The target was a DUF1508 domain-containing protein from Pseudonocardiaceae.

Target sequence, possibly one domain of the protein: MGEADRWRWRMSGYDDRVHAFPSDERPASFVEAACTHSVPFGKIRSTHEGPRCLACLLIIGDRLAEQHSISAFDQ

Starting antibody Fv, numbered sequentially along its heavy (H:) and light (L:) chains: VH: EVQLVQSGAEVKKPGESLKISCRGSGYSSTYYAIGWVRQMPGKGLEWMGIIHPYYSFTRYSPSFQGQVTISADKSINTAYLQWSSLKASDTAMYYCARLSYSRRVRGHFKIYWGQGTLVTVSS VL: DIQMTQSPSSLSASVGDRVTITCRASQSISDKLNWYQQKPGKTPKLLIYAASSLESGVPSRFSGSGSGTDFTLTISSLQPEDFATYYCQQTYDETFFSFGQGTKVEIK

Predicted starting complex, target first:
Amino acid sequence: MGEADRWRWRMSGYDDRVHAFPSDERPASFVEAACTHSVPFGKIRSTHEGPRCLACLLIIGDRLAEQHSISAFDQ
Amino acid sequence: EVQLVQSGAEVKKPGESLKISCRGSGYSSTYYAIGWVRQMPGKGLEWMGIIHPYYSFTRYSPSFQGQVTISADKSINTAYLQWSSLKASDTAMYYCARLSYSRRVRGHFKIYWGQGTLVTVSS
Amino acid sequence: DIQMTQSPSSLSASVGDRVTITCRASQSISDKLNWYQQKPGKTPKLLIYAASSLESGVPSRFSGSGSGTDFTLTISSLQPEDFATYYCQQTYDETFFSFGQGTKVEIK
């Protein structure tokens, strides 16, 4: 399972930015994005369109780069 | 350790087009955000914009929106800065930079610089 | 846009002096501020990130402080190799990581 599959991009009702939330996160009082932005589950909008959080992009991008490099060595 | 290698110095005339490059090594730059910074002769540093090739994310500083094009070719791990019609005022050093989210101090960005590309535009 | 204003634009100091450079943001940027050193003809070098965190390999005579709108870079005992231009940069506004205009430090 790749790093990209662990995240679902959705707009936060708190800041109107699109963050990466855990893709298998069950409904809870609060859900935490990759950048640690925390928002009530009911305030996560279904849209993935809008200005994206740069911190989320960089965090997940860096993890993707590491995962890709590790997979190359394991071969 | 990320290394960014930029294309060589350019001498151009006003009105000519130009595309300079920034290539990542060690890791695929597809997954990095790459920023561009201008430094005019004897002047300070100016943030131009950023691209994240994997997410097809591009954003320009207001002063540079419509003035340059930032792009990438994911297949060769290369980001580009491009002008359709150069002006003498485009004479500057251009740095590319990888943006990284700090592991030590959460919530902060660190920047790792390429060596620079000198662009000279003279009539 | 967040404007960053450095002070002074230039200064001259003797080896051993304590040097203070300030940077003011046009709005609160929390602690989202980096400091860079650039020697003539060289690529900028990160000194301080997160307002006060010293980058690896940077001498301990460099320190940063501040939060909100007012920030300071301090060189506790100026050395000959510290001749350079220093820049602050805000990283709060993700759309535009603006820099201060620079402070040139000359050794006398």

All structures and effects on binding came from calculation, not experiment.

## Design 1: H:Tyr31 and H:Phe109

Swapping H:tyrosine 31 to glutamate and H:phenylalanine 109 to isoleucine decreased predicted affinity. H:Tyr31 had lain against the target's helical Gly61, Leu64, Ala65 and His68, while H:Phe109 had covered its Leu54, Ala55 and Leu58. These largely nonpolar patches probably suited the rings, but the variant could not be placed reliably, and neither swap could be blamed alone.

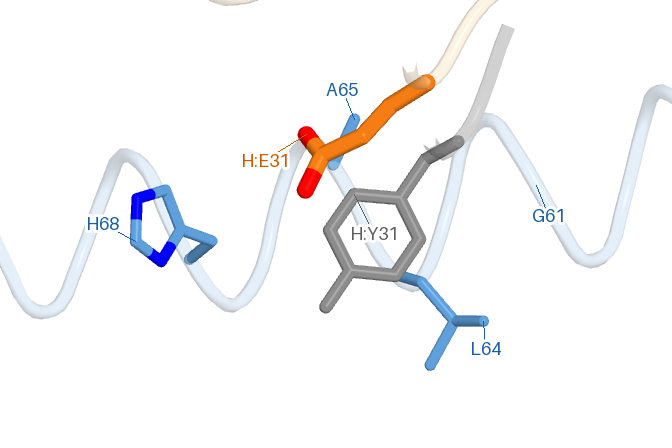
H:tyrosine 31 (gray) to glutamate (orange), with target Gly61, Leu64, Ala65 and His68 (blue). Only one of the repeated predictions is pictured each time, with dashes for its possible hydrogen bonds; a bond that most other predictions lack is treated as absent in the text.

## Design 2: L:Ser30

The swap of L:serine 30 to glycine was predicted to be neutral and was not kept. Neither residue engaged the target steadily. H:Phe109 lost contact with target Leu54 and Ala55 at no apparent cost.

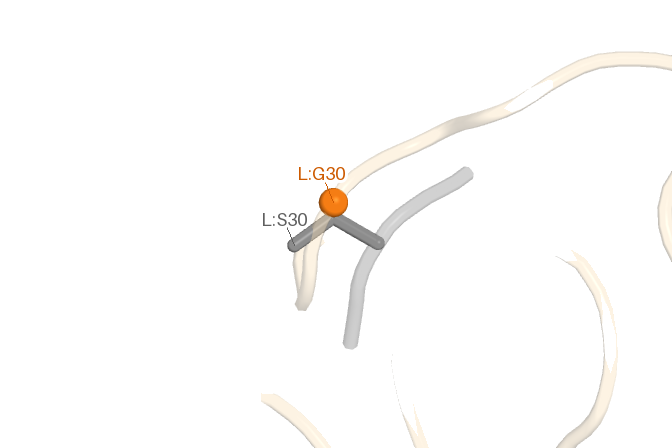
L:serine 30 to glycine, with no target residue nearby.

## Design 3: H:Arg98

Changing H:arginine 98 to histidine was disfavored by the calculation. Arginine had formed a salt bridge with target Asp62. Histidine, shorter and mostly uncharged, probably could not replace it, although no dependable model was available to confirm this.

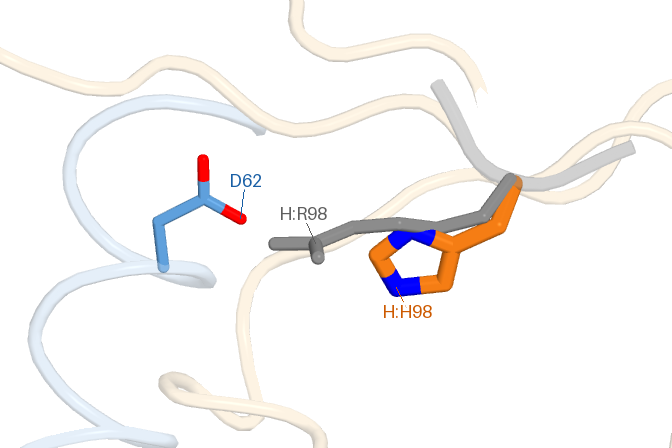
H:arginine 98 to histidine, overlaid on the earlier pose beside target Asp62.

## Design 4: H:Tyr27

Predicted affinity held steady on swapping H:tyrosine 27 to threonine, and the baseline stood. Tyrosine had only grazed target Ala65 and Ser69, so threonine's lack of contact presumably cost little. H:Tyr55 also stopped packing against target Arg52.

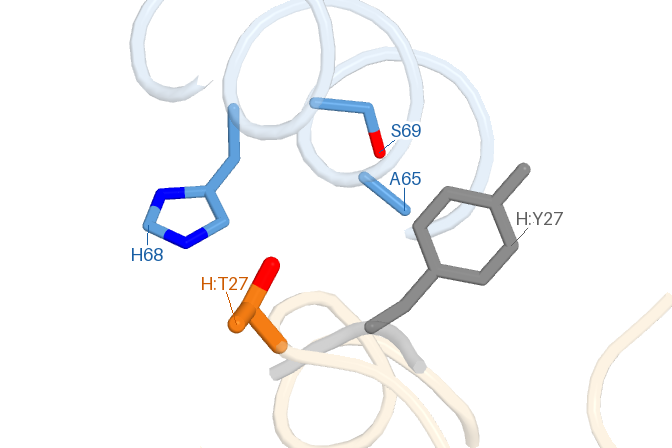
H:tyrosine 27 to threonine, with target Ala65, His68 and Ser69.

## Design 5: H:Tyr55

Swapping H:tyrosine 55 to lysine made no clear difference in silico and was not adopted. Lysine retained contact with target Trp9, Arg52 and Leu57 but lost the backbone hydrogen bond to Arg52. New packing by H:His52 on target Leu58, and by H:Tyr54 on Trp9 and Leu57, may have compensated.

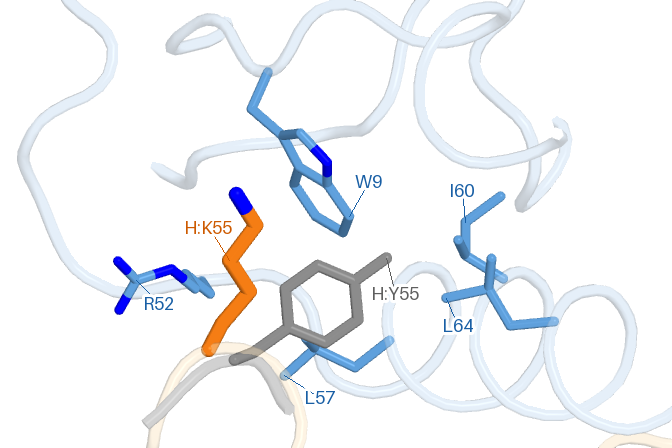
H:tyrosine 55 to lysine, with target Trp9, Arg52 and Leu57.

## Design 6: H:Tyr31 and H:Ser102

Together, H:tyrosine 31 to glycine and H:serine 102 to glycine were predicted to be deleterious. H:Ser102 had no stable partner, so removal of the H:Tyr31 ring from the target helix was a plausible cause. Glycines can also loosen loops, however, and the variant's placement was uncertain.

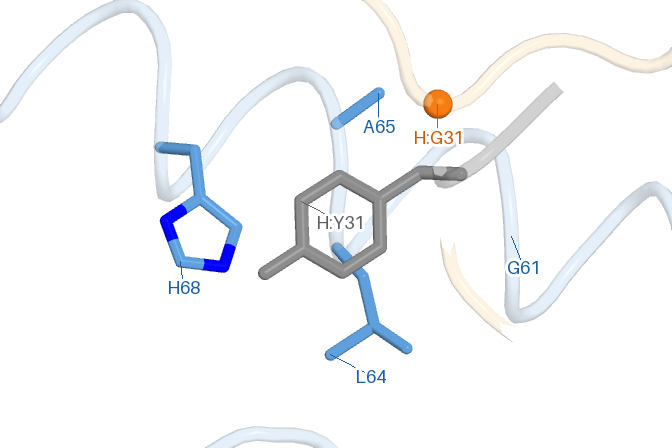
H:tyrosine 31 to glycine, with target Gly61, Leu64, Ala65 and His68.

## Design 7: H:Tyr55 and L:Glu94

Swapping H:tyrosine 55 to valine and L:glutamate 94 to aspartate increased predicted affinity, giving a new baseline. Of tyrosine's target partners, valine kept only Leu57. Aspartate preserved the salt bridge to target Arg17, the hydrogen bond to the Leu54 backbone and the packing against Leu54.

Elsewhere, H:His52 moved from target Leu57 to Leu58 and Gly61, and H:Tyr32 met Asp62, while H:Tyr31 left Leu64 and H:Arg106 left Thr36. The smaller side chains may have let the loops settle differently, but their contributions were not separated.

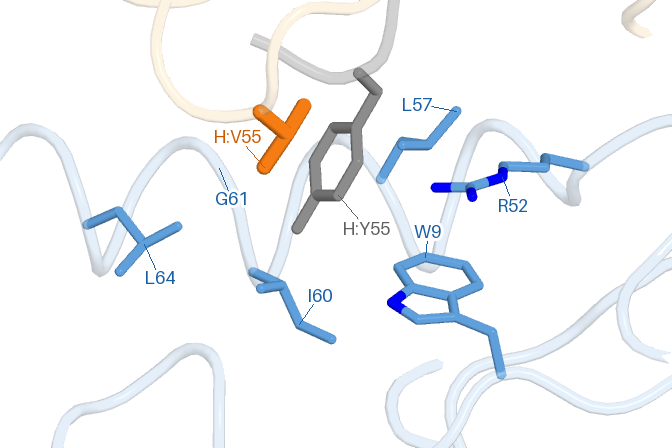
H:tyrosine 55 to valine, with target Trp9, Arg52 and Leu57.

## Design 8: H:Ser100 and L:Asp94

The design combining H:serine 100 to aspartate with L:aspartate 94 to leucine underperformed in silico. H:Asp100 lost serine's glancing contact with target Leu58. L:Leu94 lay against target Leu54, Ala55 and Leu58 but surrendered the salt bridge and hydrogen bond.

The antibody shifted, gaining a salt bridge from H:Arg106 to target Glu32 while H:Tyr101 left Ala55 and Leu58. The new contacts apparently did not repay the losses.

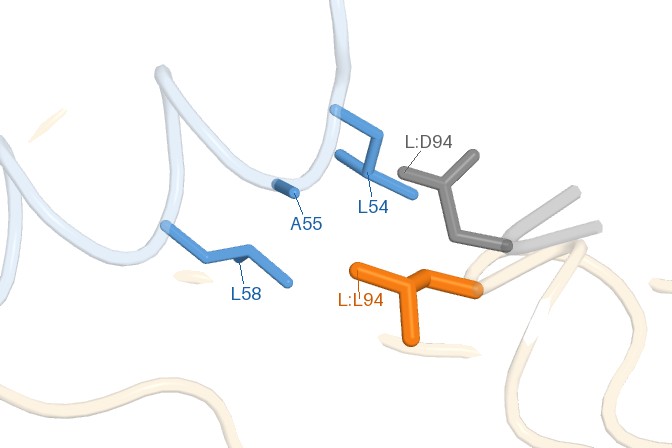
L:aspartate 94 to leucine, with the old binder overlaid on the new pose beside target Leu54, Ala55 and Leu58.

## Design 9: H:Tyr54 and H:Phe109

Changing H:tyrosine 54 to glutamine and H:phenylalanine 109 to isoleucine was predicted to destabilize the complex greatly. H:Tyr54 had covered target Leu64, Ala65 and His68, and H:Phe109 the patch around Leu54. No trustworthy pose emerged. As in design 1, removing two rings probably sacrificed nonpolar packing, but the H:Phe109 swap was never tested alone.

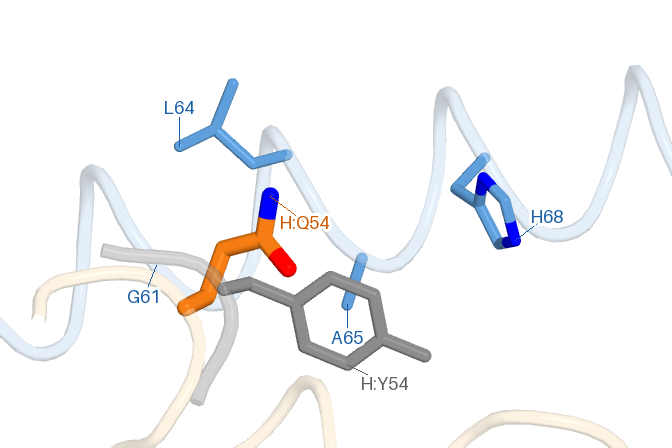
H:tyrosine 54 to glutamine, with target Leu64, Ala65 and His68.

## Design 10: H:Val55

The calculation disfavored H:valine 55 to leucine. Leucine reached target Gly61 as well as Leu57, but the antibody moved. H:His52 lost its hydrogen bonds to target Asp62, and H:Tyr54 left Ala65. These losses seemingly outweighed new salt bridges from H:Arg103 and H:Arg106 to target Glu66 and Glu32, respectively.

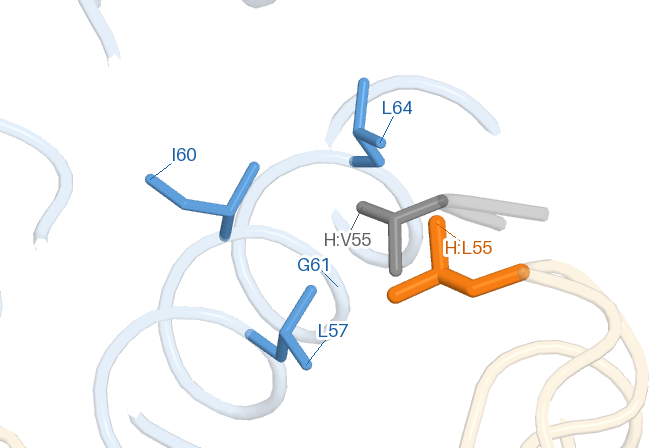
H:valine 55 to leucine, with target Leu57, Ile60 and Gly61.

## Design 11: H:Arg106 and L:Thr95

Swapping H:arginine 106 to glycine and L:threonine 95 to methionine was predicted to be beneficial, and both entered the baseline. Neither H:Arg106 nor its replacement had a steady partner. Threonine had merely brushed target Arg17, whereas the longer, flexible methionine packed against Arg17 and Pro51. That reach could explain the gain, though glycine might also have altered its own loop.

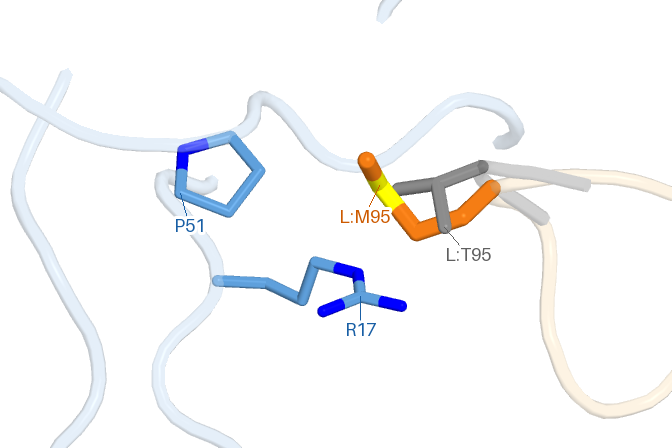
L:threonine 95 to methionine, with target Arg17 and Pro51.

## Design 12: H:Tyr31 and H:His52

With H:tyrosine 31 changed to methionine and H:histidine 52 to tryptophan, predicted affinity decreased sharply. Methionine rested on target Ala65, which tyrosine had only skimmed. Tryptophan added target Leu57 to histidine's Leu58 and Gly61 contacts but lost the hydrogen bonds to the side chain and backbone of Asp62. H:Tyr32 also lost its hydrogen bond to target Glu66. Added bulk seemed a poor substitute for these polar contacts.

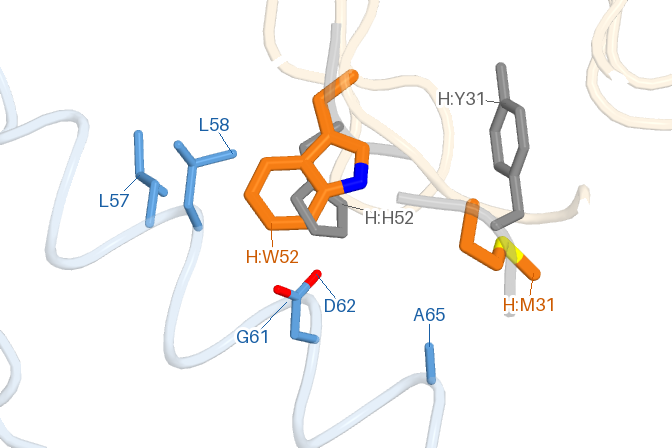
H:histidine 52 to tryptophan and H:tyrosine 31 to methionine, with target Leu57, Leu58, Asp62 and Ala65.

## Design 13: H:Tyr54 and L:Asp94

The pair H:tyrosine 54 to phenylalanine and L:aspartate 94 to alanine was strongly disfavored by the calculation. Phenylalanine kept target Ala65 and His68 but lost Leu64. Alanine, small and uncharged, made none of aspartate's contacts with target Arg17 and Leu54. L:Phe97 also left Leu54, and H:Arg59 lost its hydrogen bond to the target's Arg52 backbone. Like design 8, this suggested that the acid mattered, without isolating it.

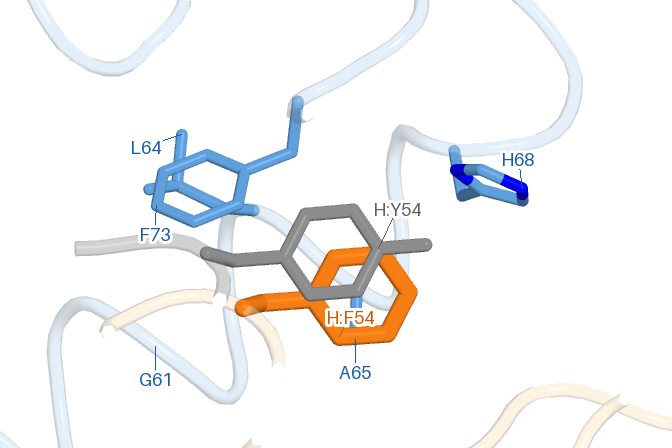
H:tyrosine 54 to phenylalanine, with target Leu64, Ala65 and His68.

## Design 14: H:Val55

Swapping H:valine 55 to phenylalanine was predicted to stabilize the complex and was carried forward. Valine had touched only target Leu57, whereas the ring spanned Trp9, Leu57 and Ile60. H:Tyr31 returned to target Leu64, Ala65 and His68, although H:His52 left Leu58 and Gly61 and H:Tyr32 lost its bond to Glu66. A flat, wholly nonpolar ring probably suited this hydrophobic patch, where tyrosine, lysine and leucine had not packed against Ile60.

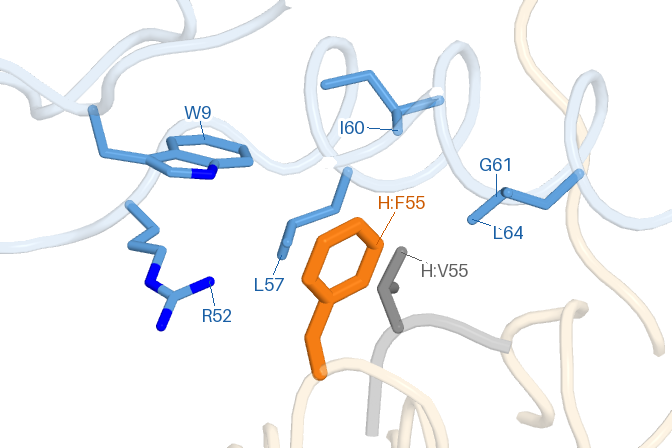
H:valine 55 to phenylalanine, with target Trp9, Leu57 and Ile60.

## Design 15: H:Ser28 and H:Tyr31

Changing H:serine 28 to isoleucine and H:tyrosine 31 to phenylalanine was predicted to be neutral, leaving the baseline in place. Isoleucine reached target Ala65, His68 and Ser69, where serine had made no lasting contact. Phenylalanine kept tyrosine's packing and added target Gly61 but lost the hydrogen bond to His68. Gains and losses may have cancelled.

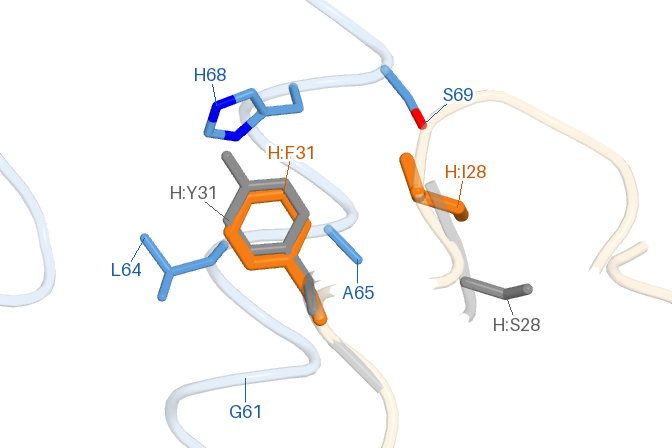
H:tyrosine 31 to phenylalanine and H:serine 28 to isoleucine, with target Gly61, Ala65, His68 and Ser69.

## Design 16: H:Tyr31 and H:His52

A design carrying H:tyrosine 31 to phenylalanine and H:histidine 52 to phenylalanine underperformed severely in silico. H:Phe52 added target Leu54 and Leu58 to histidine's Leu57 contact, but H:Phe31 lost Leu64 and His68 and only grazed Gly61, Asp62 and Ala65. Because design 15 had tolerated H:Phe31, the swap at H:52 was the likelier cause, perhaps by displacing the neighboring loop.

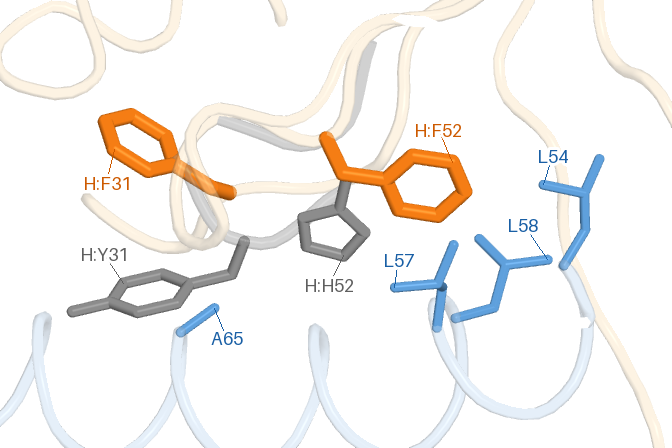
H:tyrosine 31 and H:histidine 52 to phenylalanine, with the old binder overlaid on the new pose beside target Leu54, Leu57, Leu58 and Ala65.

## What the predictions favored

Design 14 was the best, carrying H:Phe55, H:Gly106, L:Asp94 and L:Met95. It far outperformed the starting antibody in silico, and its interface was modelled with moderate confidence.

Final sequence: VH: EVQLVQSGAEVKKPGESLKISCRGSGYSSTYYAIGWVRQMPGKGLEWMGIIHPYFSFTRYSPSFQGQVTISADKSINTAYLQWSSLKASDTAMYYCARLSYSRRVGGHFKIYWGQGTLVTVSS VL: DIQMTQSPSSLSASVGDRVTITCRASQSISDKLNWYQQKPGKTPKLLIYAASSLESGVPSRFSGSGSGTDFTLTISSLQPEDFATYYCQQTYDDMFFSFGQGTKVEIK

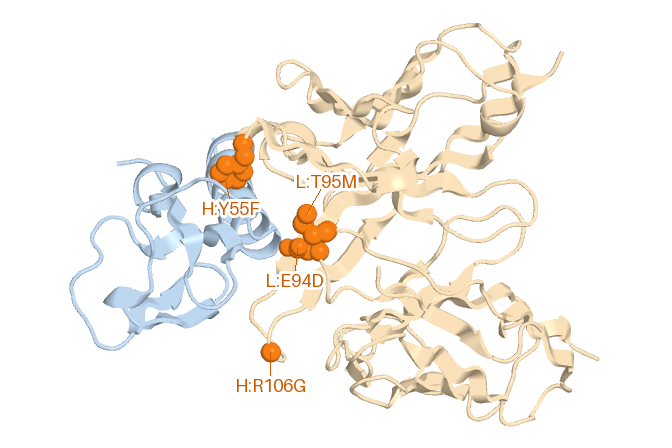
The final complex, with the target pale blue, the binder pale orange and the changed side chains as orange spheres.

The predictions favored nonpolar cover for the target's helical surface. H:Ile50, H:Leu99, H:Tyr101, H:Phe109 and L:Phe97 surrounded target Leu54 and Leu58, while aromatic rings at H:31 and H:54 met Leu64. The clearest single gain came from phenylalanine at H:55, against target Trp9, Leu57 and Ile60. H:Gly106 and L:Met95 were supported only as a pair, and methionine's contacts did not persist in the final model.

The calculations also favored arginine at H:98 opposite target Asp62, an acid at L:94 opposite target Arg17, and histidine at H:52. Though much of the evidence came from paired swaps, it argued against removing those charges, placing larger aromatics at H:52, or stripping the rings from H:31, H:54 and H:109.